The target is a rhodanese domain-containing protein from Cyanophyceae.

Target sequence: MTNNLFSSISHHQPSIEAESDVHVIKSRLEWGEPAFTILDVRDRSIYNEGHIMGAMSMPIDGLADRAGSSLDHKRDIYVYGMNEEQTTQAAQTLRSAGFFNVSKIKGGFGAWKAIGGATEGIIEALTLPGADDYNVVSRIQNHLEHQQK

Starting binder sequence: MSAREELELLRELSLELRREINRRAIKVFDPDPEPTPESLAEFEFYRKLDERLEKRWNEVWREINQ

Backbone model:
Amino acid sequence: MTNNLFSSISHHQPSIEAESDVHVIKSRLEWGEPAFTILDVRDRSIYNEGHIMGAMSMPIDGLADRAGSSLDHKRDIYVYGMNEEQTTQAAQTLRSAGFFNVSKIKGGFGAWKAIGGATEGIIEALTLPGADDYNVVSRIQNHLEHQQK
Amino acid sequence: MSAREELELLRELSLELRREINRRAIKVFDPDPEPTPESLAEFEFYRKLDERLEKRWNEVWREINQ
């Protein structure tokens, strides 16, 4: 039995279940995994009031067109809306648009807050970059270049 | 830098990059009035950077878990 490089990468992926407990997302965020997206499909005004830390705002209107043109279809996507109905609609829309790894966040933002998950609001999302925030691009590029030396 | 030390650095960078991506995503996925060529290009730049970070993260993770 021979594992290749791609098989090893597959072993690092989280569960691709149709619905995920909030602890799964919390663990991936704590590990700093870069290869997944949390989608908040609620109205932008509600997103601004508070959302899951690291969640991307993509309101459900136009979801299929915008996600399909802008996100990799192999990306792990954890999605939540205002309620189970909207979350289910969003997940189905993404799957029909060709996204392979879509998971509903069980209990949405409410369940996230109940376990003490970190939240963000518009201030965190739109705060002007400080020197450290601005430097993240340079820090990444510099680090990756040094790994090639 | 050891592989574990590098993974910790990549964790920090990934969390910060996620914030930068999400800030740009607003202009692309909830534009008012429309996405601009500049906002689309900026989002794509950050998305590509995230892919490069993911590649390195996976390499380091594999090294630790050999």

All structures here are computed rather than measured, so every effect on binding is a prediction.

With L17P and R18L in its first helix, the binder is predicted to bind far worse than the starting design. L17 originally rests on target I140, while R18 lies against target L29, F36 and G54 and hydrogen-bonds to the backbone of E33 and F36. The variant has no reliable bound pose. Proline may disrupt the helix, and leucine cannot make those hydrogen bonds, but the two effects are not separated here.

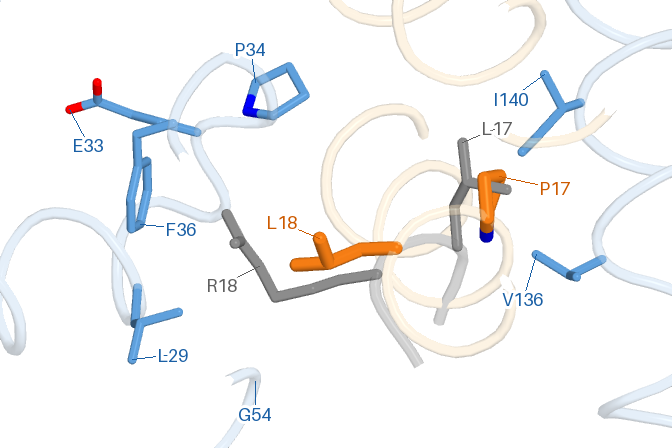
L17P and R18L laid onto the earlier design's pose near target E33, F36 and I140, with old side chains gray, new ones orange and target residues blue. Throughout, dashed lines are the polar contacts of just the one model drawn; the text follows the consensus of the predictions, so the two can differ.

The E20K and F29A variant scores below the starting design. K20 gains a salt bridge to target D133, which E20 only grazes. A29, however, gives up the ring's contacts with target M56, M58 and S70 and a backbone hydrogen bond to R66, and nearby binder residues also lose contacts. The missing aromatic surface probably outweighs the new charge pair.

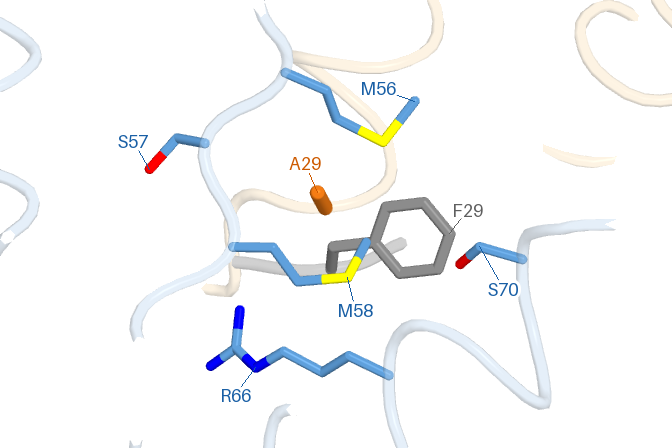
F29A with target M56, M58, R66 and S70.

D50R, in the second helix, is predicted to bind better and becomes the current lead. D50 forms a salt bridge with target R75, whereas R50 lies against that residue despite their like charges. Contact along the longer side chain may compensate, but the contacts do not clearly explain the gain.

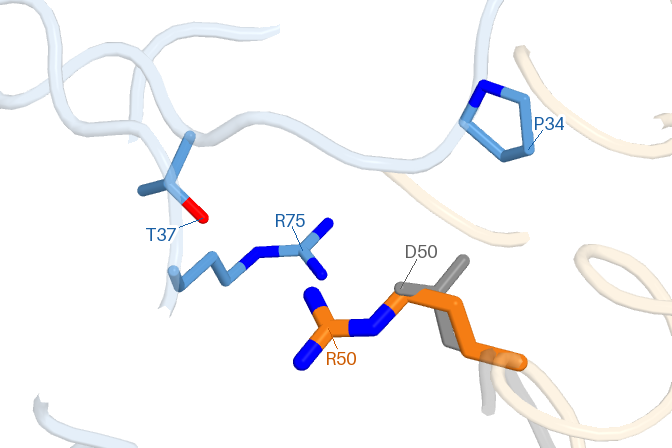
D50R with target P34, T37 and R75.

Making W57F in the second helix gives a variant that scores below the current lead. Both rings sit on target E33 and P34, and phenylalanine also reaches G32. The contacts leave the decline unexplained, although this loop may prefer the broader indole ring.

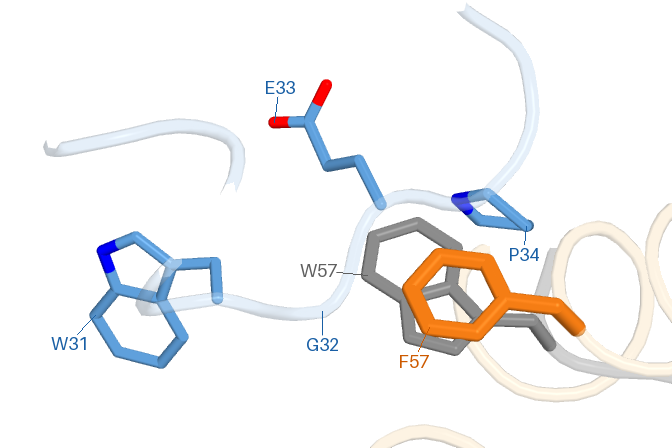
W57F with target G32, E33 and P34.

Together, I21F, S39Q, R50D and R52E are predicted to bind far worse, and no dependable complex emerges. In the current lead, I21 skims target M56, S39 has no consistent partner, R50 contacts target R75 and R52 contacts target L144. R50D reverses a favorable edit, but the added bulk at 21 or the charge reversal at 52 could also contribute.

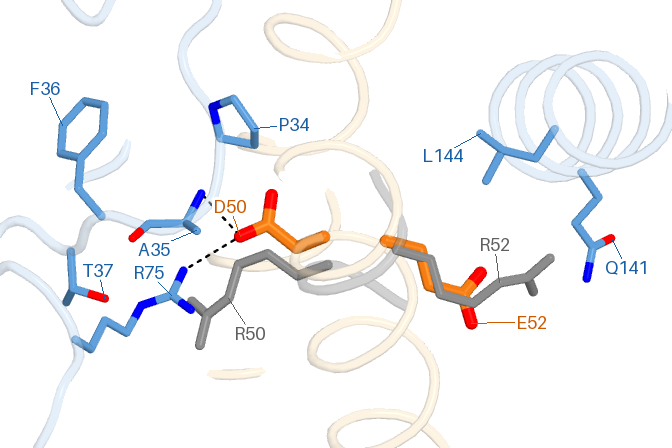
R50D and R52E with target P34, R75 and L144.

A variant combining R4E, L13Q, R50M and L53F scores above the current lead and replaces it. Binder position 4 stays clear of the target. Q13 keeps the leucine's contact with target I140 but loses R139, and M50 only brushes target P34 and R75. Where L53 touches just I140, F53 spans target P34, I140 and L144. Fuller coverage of this nonpolar patch is a plausible source of the gain, though no edit is isolated.

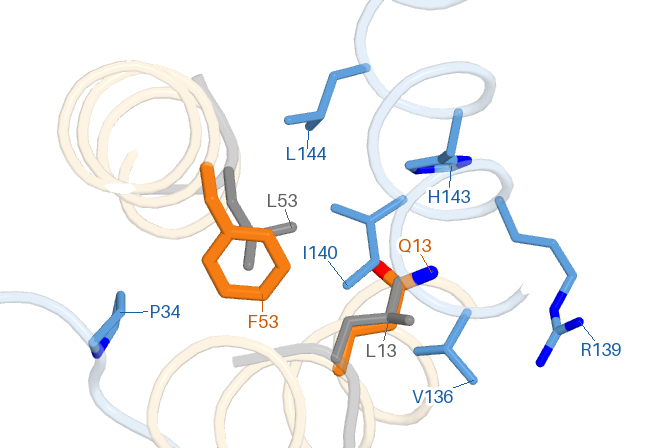
L13Q and L53F with target P34, R139, I140 and L144.

The set E4R, M50D, F53L and W57F is predicted to bind far worse. It has no well-defined pose. Position 4 has no target contact to lose, but aspartate returns at 50 and both aromatic residues beside target P34 are replaced with smaller ones. W57 in the current lead also hydrogen-bonds to the target G32 backbone, which a phenylalanine side chain cannot do. These losses may compound.

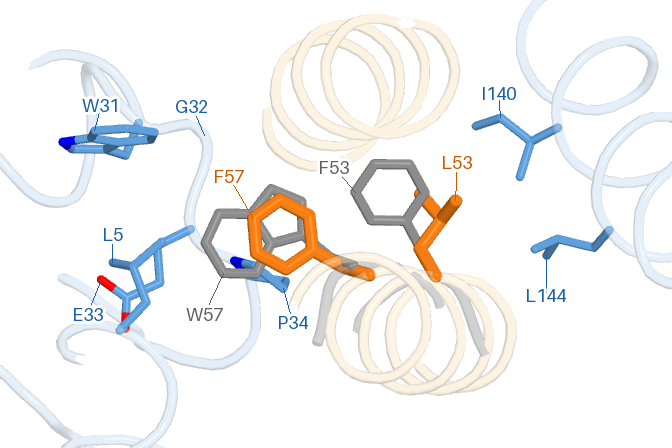
F53L and W57F with target G32, P34, I140 and L144.

L17V, R19Y, N22M and F29G together score far below the current lead, with no credible placement on the target. The edits shorten the side chain on target I140, remove R19's salt bridge to target E120, replace the N22 amide that bonds to the target G54 and A55 backbone, and delete the ring against target M58, R66 and S70. Any of these could matter, and valine and glycine also favor helices less.

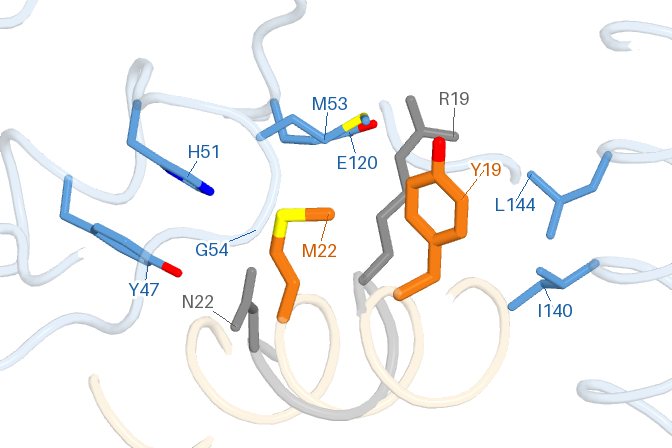
R19Y and N22M with target M53, G54 and E120.

I26L with Y46L scores about level with the current lead and is not kept. L26 in the first helix still meets target R44, and L46 in the second still meets target V137. Leucine appears to supply adequate nonpolar contact at both sites.

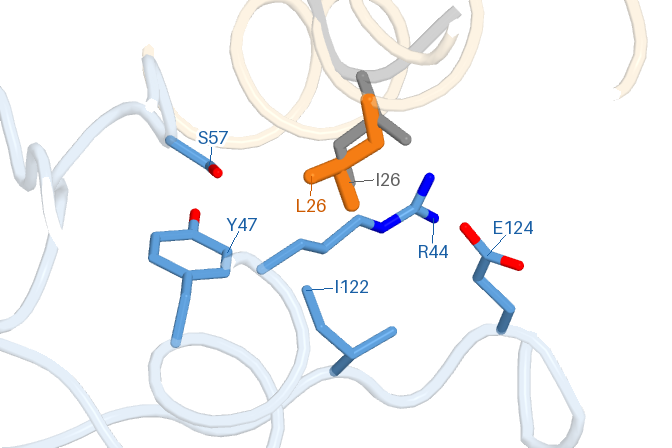
I26L with target R44 and Y47.

Predicted binding is essentially unchanged by E20V, so the current lead stands. Valine removes a like-charge pairing with target D133 and contacts both D133 and V136. Neither change brings a clear benefit, suggesting that this first-helix position is tolerant.

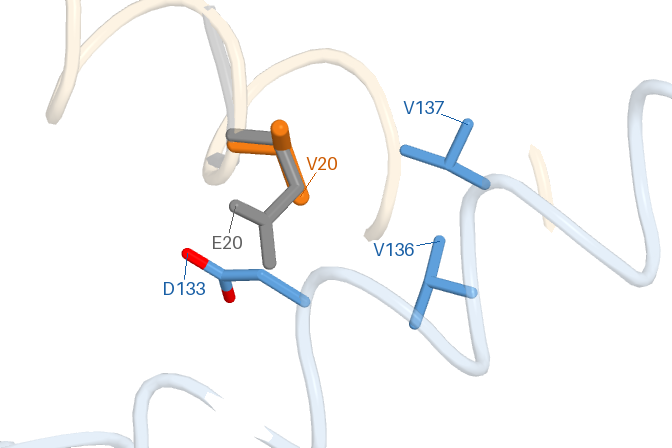
E20V with target D133, V136 and V137.

On its own, R18L is predicted to bind far worse. Leucine retains contact with target G54 but loses the contact with F36 and the hydrogen bonds to the E33 and F36 backbone. Arginine probably anchors the binder by reaching this loop's carbonyl oxygens. This edit alone could account for the earlier decline with L17P, leaving the proline's effect unknown.

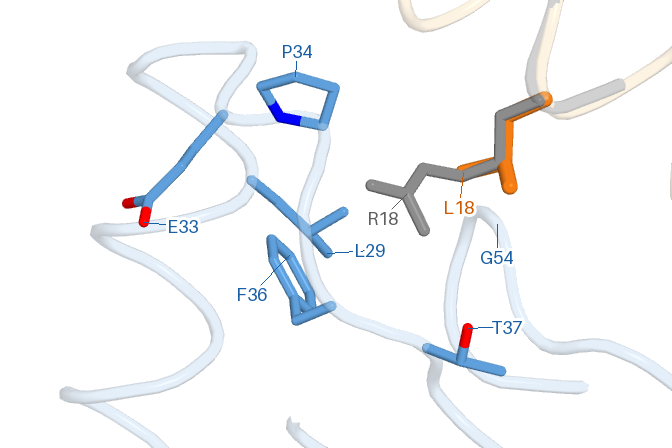
R18L with target E33, F36 and G54.

E42Q neither raises nor lowers the score appreciably and is set aside. Neither side chain at this second-helix position makes a lasting target contact, consistent with its charge mattering little.

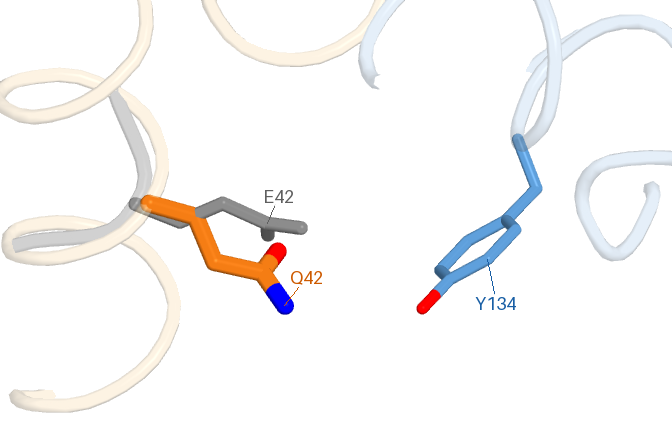
E42Q with target Y134.

The pair D30Y and W61M scores below the current lead. In the loop between the binder's helices, Y30 still touches target R44 but cannot form the aspartate's salt bridge. Near the end of the second helix, M61 loses the tryptophan's contact with target W31, and binder W57 also loses its hydrogen bond to target G32. Either edit could be responsible.

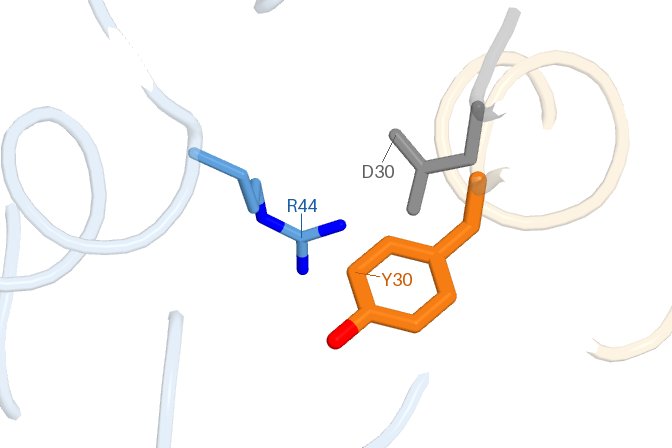
D30Y with target R44.

With F43S, the binder is predicted to bind worse. F43 in the second helix rests against target S70, whereas serine makes no sustained contact, and binder F29 loses its contact with target M58. New contacts elsewhere do not make up the difference. The ring may both cover the target and help position F29.

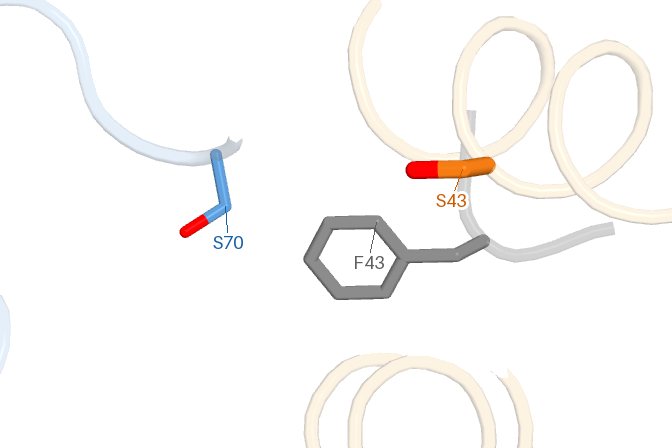
F43S with target S70.

R18Y falls far below the current lead in score and yields no trustworthy pose. Tyrosine offers bulk and a hydroxyl, but probably cannot reproduce the flexible reach and multiple donors with which arginine engages the target E33 and F36 backbone. The same reasoning fits the leucine result.

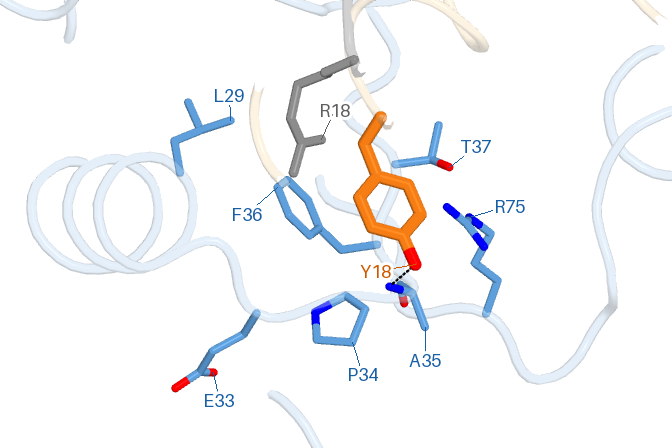
R18Y with target L29, E33 and F36.

Combining L7F and M50R gives a variant that is predicted to bind better, and it becomes the current lead. L7 in the first helix has no steady partner, while F7 lies against target W31, adding aromatic contact. R50 restores closer contact with target R75 than methionine makes, again despite the like charge. The two contributions cannot be separated.

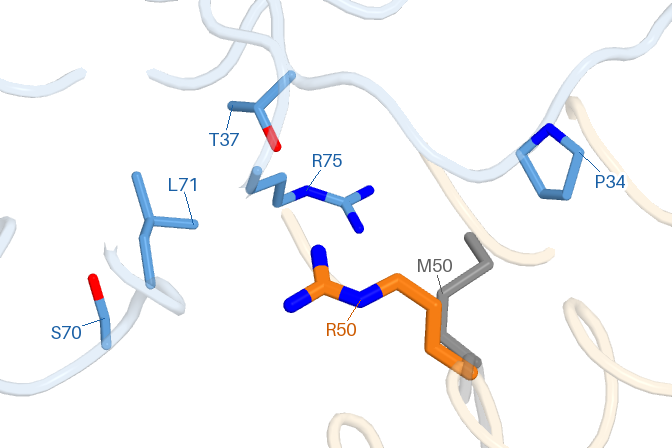
M50R with target P34, L71 and R75.

This variant is the best overall and is predicted to bind far better than the starting design, with a confidently modeled interface. It carries R4E, L7F, L13Q, D50R and L53F.

Final binder sequence: MSAEEEFELLREQSLELRREINRRAIKVFDPDPEPTPESLAEFEFYRKLRERFEKRWNEVWREINQ

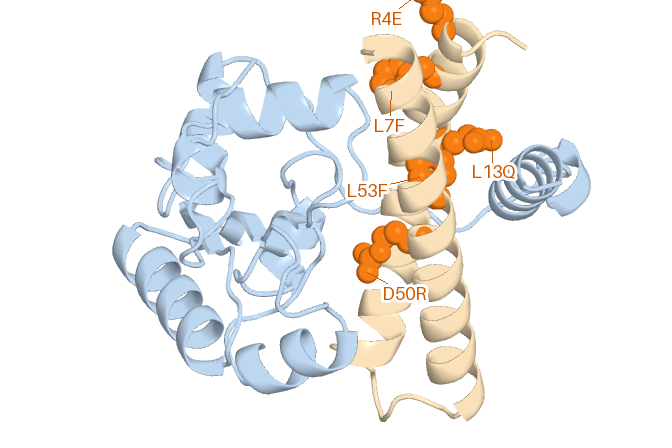
The whole final complex, with the target pale blue, the binder pale orange and side chains that differ from the start as orange spheres.

The predictions favor a binder that hydrogen-bonds to the target's G32 to F36 loop and covers the neighboring surface with large side chains. Arginine at binder position 18 is the clearest requirement, with leucine and tyrosine both strongly disfavored. Single edits also support tryptophan over phenylalanine at 57 against that loop, phenylalanine over serine at 43 against target S70, and arginine over aspartate at 50 beside target R75.

Evidence from combined edits is less direct. It favors phenylalanine at binder positions 7, 29 and 53, facing target W31, the M58/R66/S70 patch and P34, respectively. It also supports keeping binder L17 on target I140, N22 at the target G54 and A55 backbone, and the salt bridges from binder R19 and D30 to target E120 and R44. Binder positions 20, 26, 42 and 46 appear more forgiving. The predictions argue against shrinking the interfacial aromatics, giving up hydrogen bonds to the target backbone, or choosing a residue by charge complementarity alone.